# Designing a minibinder for a thiamine-binding domain

The target is a thiamine-binding protein domain-containing protein from Terriglobia.

Target sequence: MVLELTIIPRGRDLSISSDIAGLVKIIEASGLDYRMTAFGTLVEGTWDQLMSLAKECHFEVRKKSERVLTMMRLDDYGERTGEIEGAVSRVEQKLGRAVKK

Starting binder: SELSNAIMAFGEYATWFVAISQSDAQELEDVIRRGDEGSLEEMRRIVREYLNEARQILGHMEEDLREIERLLEEES

Here is the predicted structure of the unmutated complex.
């Protein structure tokens, strides 16, 4: 499943730069596939992995901010994982069969 | 690149502006619905904090725009 995660420090020192290095380190340490976007960070994993990651990121920001707004959007597409890799594998299977014939 | 980072930062601040606006609008409606004796003071605090944060976000977006403009001039 994919989590869209947005973490906003509320208060006097509202800035992206204050927390970005710490957040990137946490996300990279998780080992999960991720992509940063203007509307949030996309991370792919299991429910437990994503909830654990979101918690860690939230409280990293909470270290410097008395109030934090964290937004989470989950897209659960069932048993599929690595949607891009899955699509490549399906193409390779079709091409392999065509070549053998 | 420096240009794509500046554009990304501008977009993220726009996302933040929408999010805090929605959150604070909901908080104000909840205070109005309660209508207790502390409601006016609570509403005033929410509006003040919102405006302070909104000013910070817009200031960052202006800085990002100036950086974008500077980088585009360097490429021309």
């Amino acid at each position: 499943m994919v989590l869209e995660l947005t973490i906003i420090p509320r208060g006097r020192d509202l800035s992206i730069s204050s927390d970005i290095a710490g957040l990137v380190k946490i996300i990279e340490a998780s080992g999960l596939d991720y992509r940063m976007t203007a509307f949030g960070t996309l991370v792919e994993g299991t429910w437990d992995q994503l909830m654990s990651l979101a918690k860690e990121c939230h409280f990293e920001v909470r270290k410097k901010s008395e109030r934090v707004l964290t937004m989470m959007r989950l897209d659960d597409y069932g048993e599929r994982t690595g949607e891009i890799e899955g699509a490549v594998s399906r193409v390779e299977q079709k091409l392999g069969r065509a070549v053998k014939k | 690149s420096e240009l794509s980072n500046a554009i990304m930062a501008f977009g993220e601040y726009a996302t933040w502006f929408v999010a805090i606006s929605q959150s604070d609008a909901q908080e104000l409606e909840d205070v109005i619905r309660r209508g207790d004796e502390g409601s006016l003071e609570e509403m005033r605090r929410i509006v003040r904090e919102y405006l302070n944060e909104a000013r910070q976000i817009l200031g960052h977006m202006e800085e990002d725009l100036r950086e974008i403009e500077r980088l585009l001039e360097e490429e021309s």

All structures and binding outcomes here are computational predictions, and none has been measured.

## The first helix and the edges of the site

The first mutant changes binder Ala9 to Ile, Gly11 to Ser and Glu27 to Leu, and the modelled interface improves. Positions 9 and 11 only graze target Ile16 and Ala38, before and after, while Leu27 gives up a salt bridge to target Arg67. The contacts don't explain the gain, and no single change can take the credit. All three carry forward into the running best.

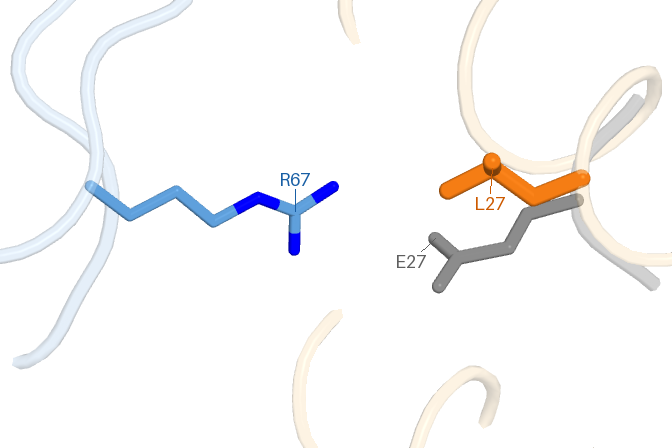
Binder Glu27 to Leu beside target Arg67, with the old side chain gray, the new one orange and target residues blue. Only one of the repeated predictions is pictured each time, with dashes for its possible hydrogen bonds; the discussion ignores those that don't recur across predictions.

Changing binder Glu12 to Tyr, Asp24 to Thr and Ser39 to Ala sharply reduces predicted binding. Tyr12 shifts from target Ile16 and Ala38 to target Ile20, Met36 and Gly40, and Thr24 loses the aspartate's salt bridges to target Arg10 and Arg67. Either could be costly, while position 39 has no lasting target contact.

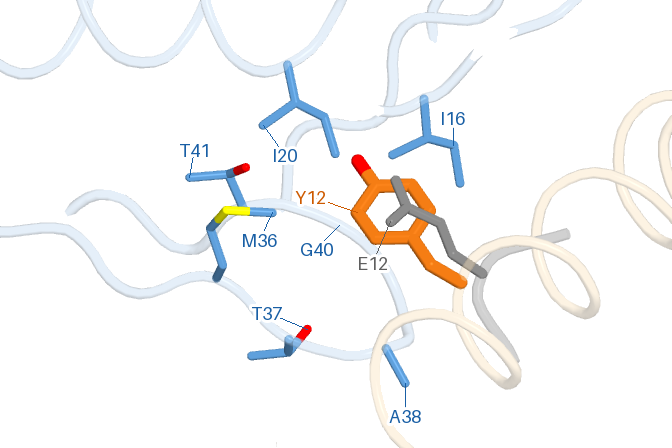
Binder Glu12 to Tyr, with target Ile16, Ile20, Met36, Ala38 and Gly40.

With binder Met8 to Gln, Leu27 to Met and Asn52 to Asp, predicted binding is essentially unchanged. Gln8 loosens the contact with target Ala38, Met27 skims target Arg67 as leucine did, and Asp52 loses faint contacts with target Gly11 and Arg12. These positions look peripheral, and the changes are not kept.

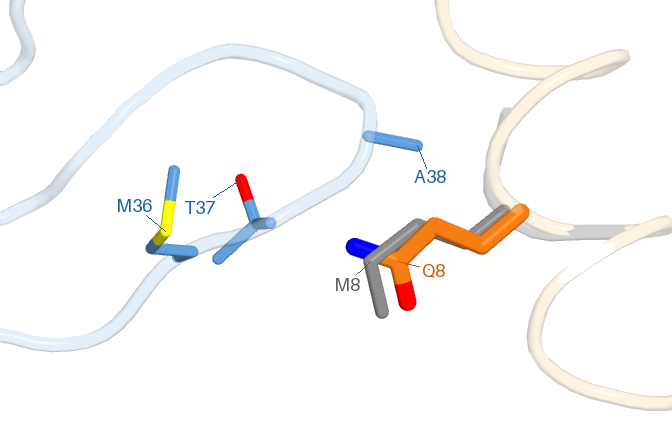
Binder Met8 to Gln near target Met36, Thr37 and Ala38.

## The target's loops and the side chains facing them

Binder Glu53 to Tyr, on the second helix, is predicted to impair binding severely. Glutamate pairs with target Arg10, hydrogen-bonds to the backbone of target Gly11 and lies against target Leu14. Tyrosine still touches Arg10 and finds the backbone of target Pro9, but cannot form a salt bridge. Binder Tyr13 and Gln56 also each lose a backbone hydrogen bond, suggesting that the ring disturbs the fit along this loop.

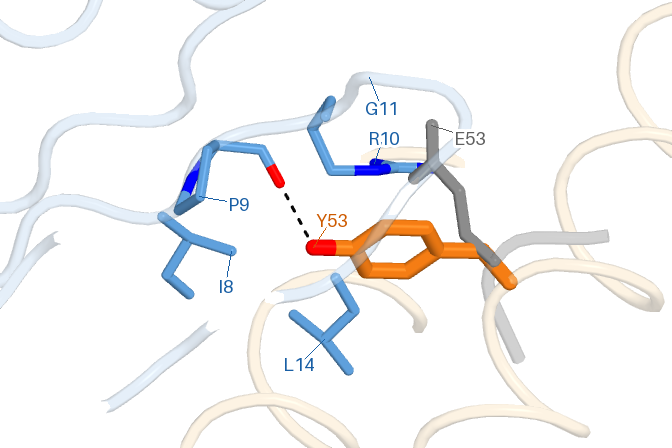
Binder Glu53 to Tyr, with target Pro9, Arg10, Gly11 and Leu14.

The modelled interface deteriorates badly with binder Tyr13 to Ile, Ala19 to Gly and Leu27 to Met. No reliable binding arrangement emerges, so the new contacts are unknown. Isoleucine cannot reproduce tyrosine's side-chain hydrogen bonding at the backbone of target Ile16, and glycine removes the methyl group resting on target Met71. Glycine also tends to destabilize helices.

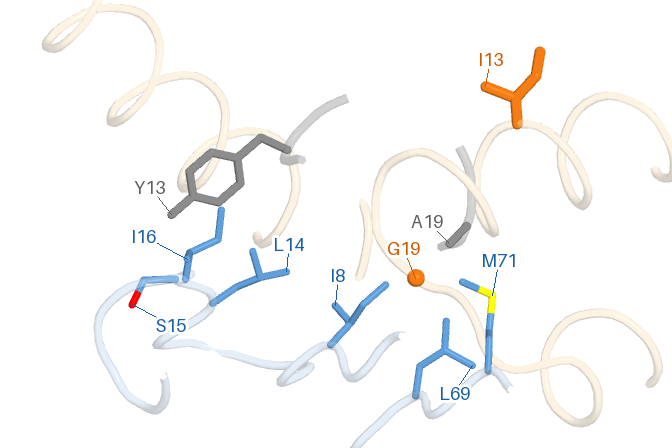
Binder Tyr13 to Ile and Ala19 to Gly, laid onto the earlier design's pose, with target Ser15, Ile16 and Met71.

Binder Glu12 to Trp, on its own, is computed to be strongly unfavorable. The indole keeps target Ile16 and Ala38, reaches target Ile20, Met36 and Gly40, and hydrogen-bonds to the backbone of target Thr37. However, binder Trp16 loses target Ser15, and binder Gln56 loses its bond to target Gly11. Making room for the ring may pull the binder out of position elsewhere.

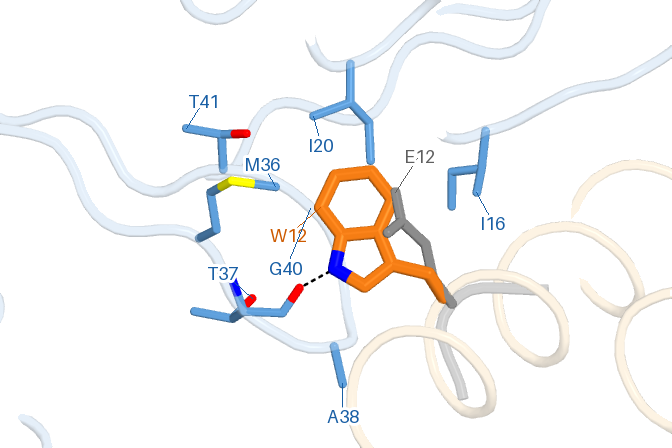
Binder Glu12 to Trp among target Ile16, Ile20, Met36, Thr37, Ala38 and Gly40.

Predicted affinity decreases steeply when binder Tyr13 to Ile is combined with Glu53 to Arg and Gln56 to Glu. The model cannot place this binder with confidence. Besides the missing tyrosine, Arg53 would put a positive charge beside target Arg10, and Glu56 lacks the amide that can donate hydrogen bonds to the target backbone. Any of these could contribute.

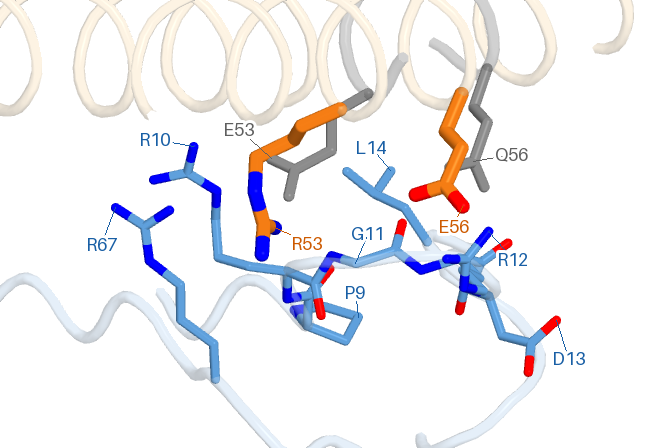
Binder Glu53 to Arg and Gln56 to Glu, laid onto the earlier design's pose, beside target Arg10, Gly11, Arg12 and Leu14.

Shortening binder Glu49 to Asp leaves predicted binding about where it was. Only a glancing contact with target Arg67 disappears, so this side chain probably contributes little. The running best keeps glutamate.

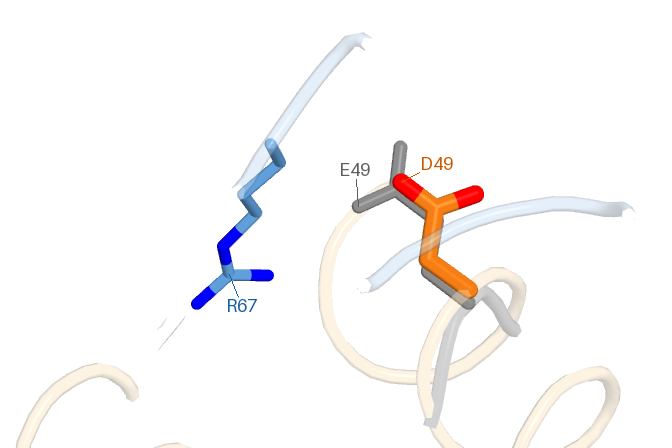
Binder Glu49 to Asp near target Arg67.

Together, binder Ser23 to Asp, Glu49 to Leu and Ile57 to Val greatly reduce predicted binding, and no dependable pose is found. Asp23 would bring a charge near target Arg10 but also near the nonpolar target Leu69. Val57 may reach target Leu14 less well, and Leu49 removes an acid near target Arg67. Without a pose, the cause stays open.

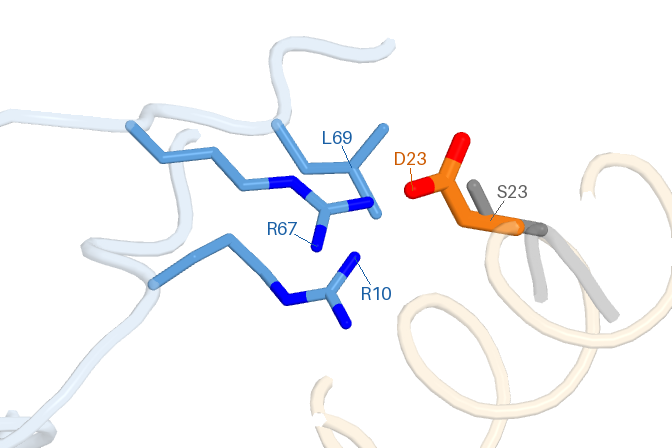
Binder Ser23 to Asp, laid onto the earlier design's pose, with target Arg10, Arg67 and Leu69.

Binder Glu12 to Ile is predicted to improve binding. Isoleucine touches the same target residues as glutamate, Ile16 and Ala38, and both are nonpolar. It probably covers them without burying a charge or demanding the room that an aromatic ring needs. Ile12 joins the running best.

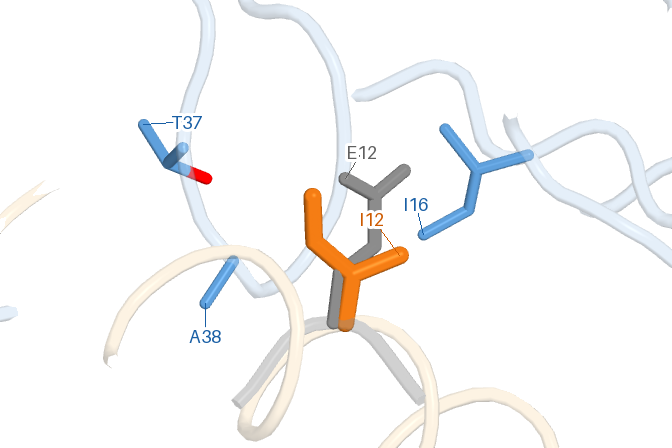
Binder Glu12 to Ile beside target Ile16, Thr37 and Ala38.

## Around target Arg10 and Leu14

Swapping binder Ile57 to Met makes the modelled interface deteriorate sharply. Both residues lie against target Leu14, but binder Tyr13 and Trp16 now lose target Ser15, and binder Gln56 loses its bond to target Gly11. Although Tyr13 gains a bond to the Leu14 backbone, the longer, flexible methionine seems to seat the loop less well.

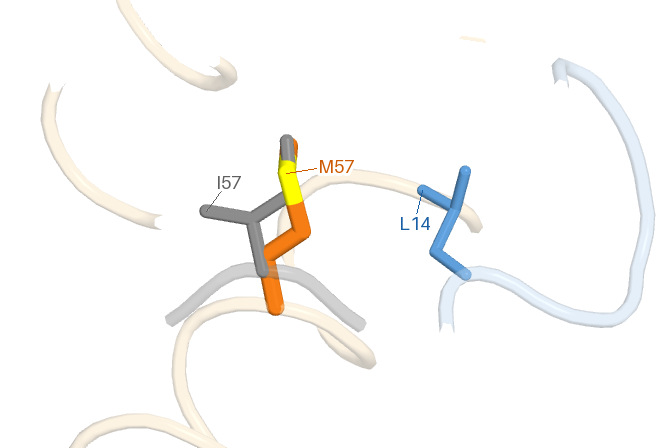
Binder Ile57 to Met against target Leu14.

For binder Ile9 to Asn, Asp24 to Thr and Leu27 to Asp, predicted affinity decreases greatly. Asn9 remains marginal, and Thr24 forfeits the salt bridges to target Arg10 and Arg67. Asp27 picks up Arg67 and binder Ser23 hydrogen-bonds to both arginines, but these new contacts do not rescue the combination.

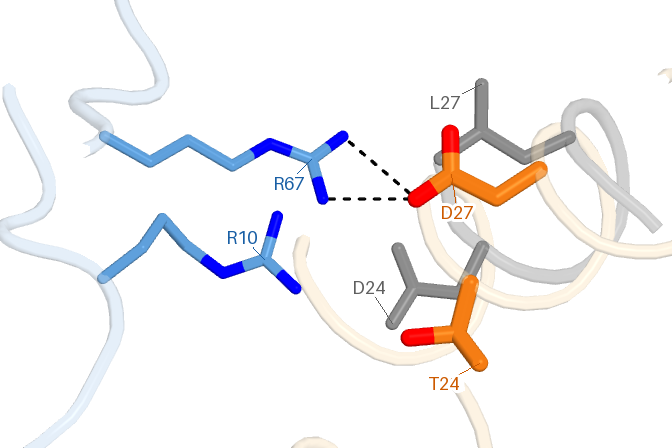
Binder Asp24 to Thr and Leu27 to Asp, with target Arg10 and Arg67.

Binder Asp24 to Asn reduces predicted binding, by a clear but more moderate margin. Asparagine is nearly the same shape, yet it holds neither target Arg10 nor Arg67. This single change points to the negative charge as the useful feature.

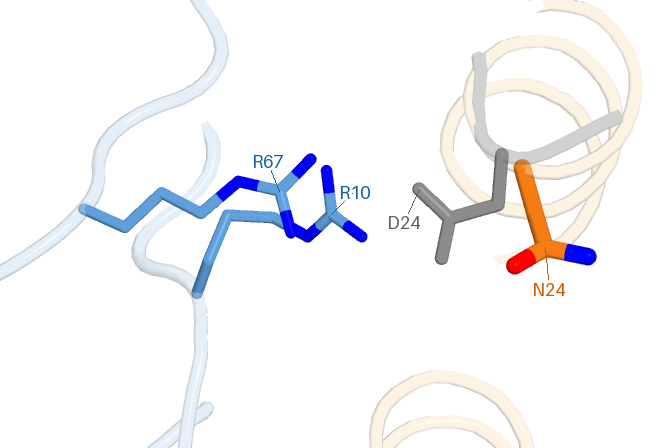
Binder Asp24 to Asn near target Arg10 and Arg67.

Changing binder Ile20 to Met is computed to be highly unfavorable. Methionine keeps target Arg10 and extends to target Ile8 and Leu14. Meanwhile binder Tyr13 and Trp16 lose target Ser15, and binder Glu53 no longer rests against target Gly11. The extra reach appears to come at the expense of neighboring contacts.

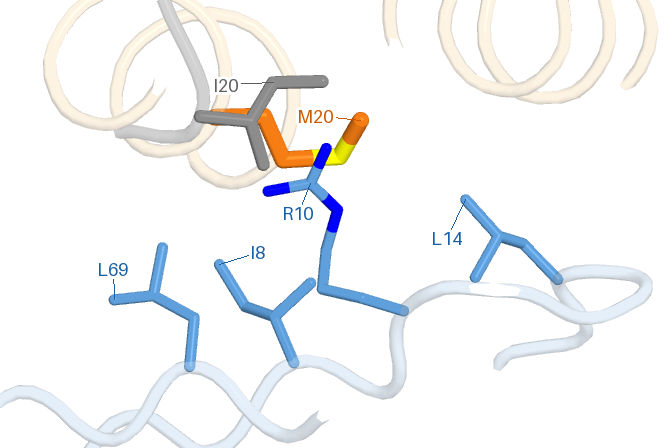
Binder Ile20 to Met, with target Ile8, Arg10, Leu14 and Leu69.

A mutant with binder Ser11 to Ala, Asp24 to Tyr and Gln56 to Ala shows a large drop in predicted affinity. Position 11 still just brushes target Ala38. Tyr24 trades the salt bridges for hydrogen bonding to target Arg10, and Ala56 cannot make glutamine's bonds to the backbone of target Gly11 and Leu14. Both losses plausibly matter, though their shares can't be separated.

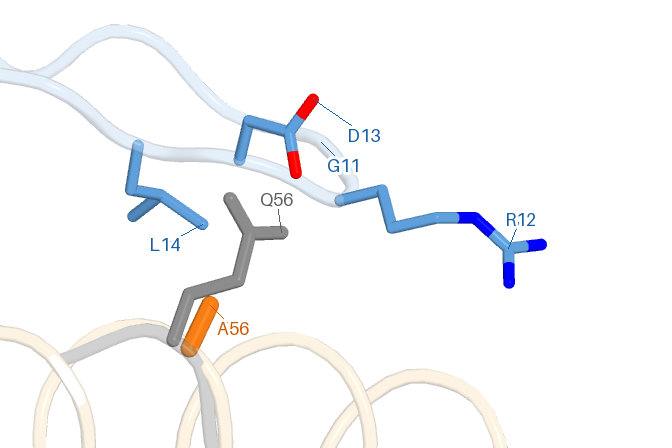
Binder Gln56 to Ala beside target Gly11, Arg12, Asp13 and Leu14.

Binder Ile20 to Phe is predicted to impair binding heavily. The ring still meets target Arg10, but binder Glu53 loses its close fit against target Gly11, and binder Gln56 loses its hydrogen bond there. As with methionine, a different shape here seems to unsettle the adjacent loop.

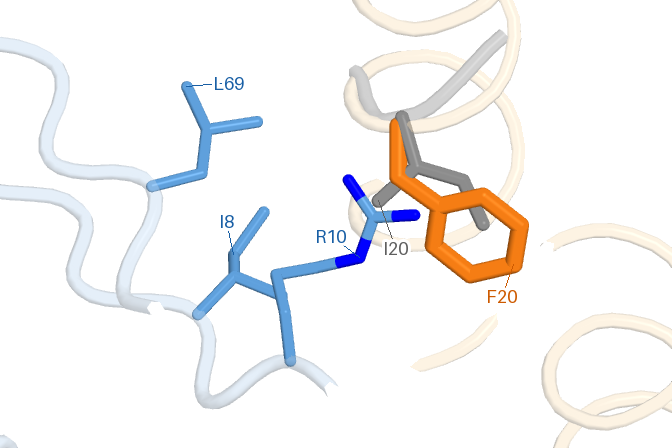
Binder Ile20 to Phe, with target Ile8, Arg10 and Leu69.

Predicted binding is much reduced by binder Ile20 to Val, Leu27 to Tyr and Ile57 to Met. Val20 and Met57 keep target Arg10 and Leu14 respectively, Tyr27 has no lasting contact, and contacts with target Ser15 and Gly11 are lost nearby. Met57 is already costly alone, so this says little about valine itself.

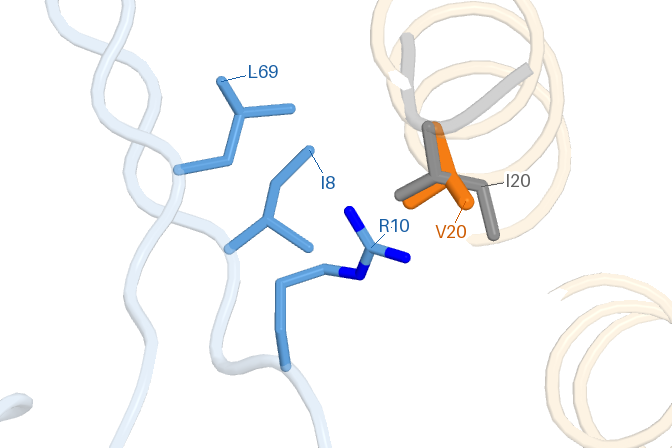
Binder Ile20 to Val, with target Ile8, Arg10 and Leu69.

## The patch at target Ser15 and Ile16

With binder Tyr13 to Asn, the modelled interface deteriorates greatly. Asparagine still touches target Ile16, but loses the bond to its backbone and the contact with target Ser15. Binder Trp16 and Glu53 also lose loop contacts. Polarity alone seems insufficient without tyrosine's reach and ring surface.

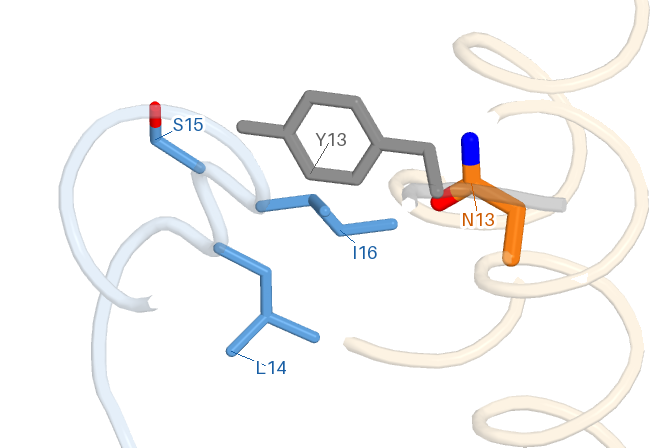
Binder Tyr13 to Asn beside target Leu14, Ser15 and Ile16.

Combining binder Ile12 to Trp, Asp24 to Ser and Glu75 to Met is computed to be very unfavorable. Trp12 again spreads to target Ile20 and Met36, while binder Thr15 loses its bond to the backbone of target Ala38. Ser24 gives up the salt bridges, and position 75 stays off the target. The result fits the earlier single changes at positions 12 and 24.

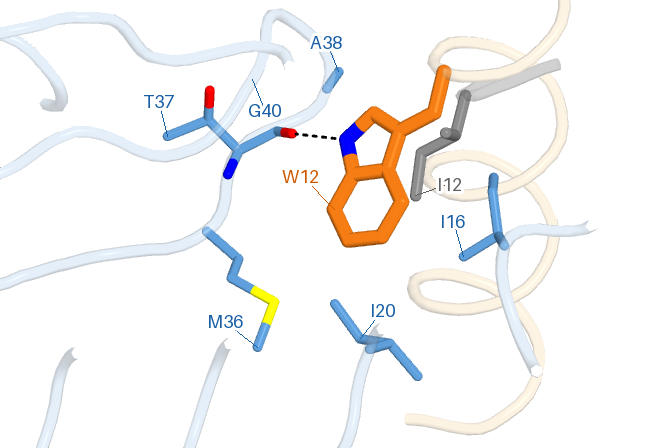
Binder Ile12 to Trp among target Ile16, Ile20, Met36, Thr37 and Ala38.

## What this target wants

The best design overall carries Ala9 to Ile, Gly11 to Ser, Glu12 to Ile and Glu27 to Leu. Its interface is modelled with confidence, and its predicted binding is improved over the start.

Final binder: SELSNAIMIFSIYATWFVAISQSDAQLLEDVIRRGDEGSLEEMRRIVREYLNEARQILGHMEEDLREIERLLEEES

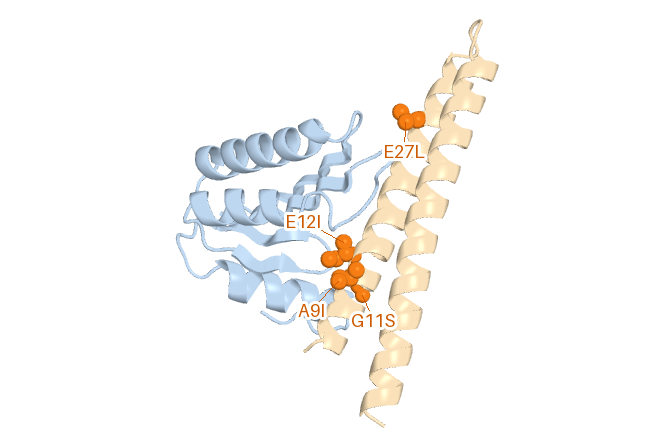
The final complex, with the target pale blue, the binder pale orange and side chains that differ from the start as orange spheres.

The predictions favor a closely fitted nonpolar center: binder Ile12 against target Ile16 and Ala38, binder Ile20 against target Arg10, and binder Ile57 against target Leu14. Binder Trp16 spans target Ile8, Pro9 and Leu14 to Ile16, and binder Ala19 meets target Met71, though neither is tested alone.

Around that center, they favor acids at binder positions 24 and 53 facing target Arg10, with Asp24 also reaching target Arg67, and tyrosine at binder position 13 to hydrogen-bond with the target's backbone. Binder Thr15, Gln56 and His60 add further backbone bonds, whose individual worth is untested. Binder positions 8, 27, 49 and 52 appear more tolerant.

The predictions argue against large aromatics at binder positions 12, 20 and 53, methionine at 20 or 57, and removing the charge at 24. Extra contacts from a bigger side chain are not favored when they cost the fit along the target's loop from Arg10 to Ile16.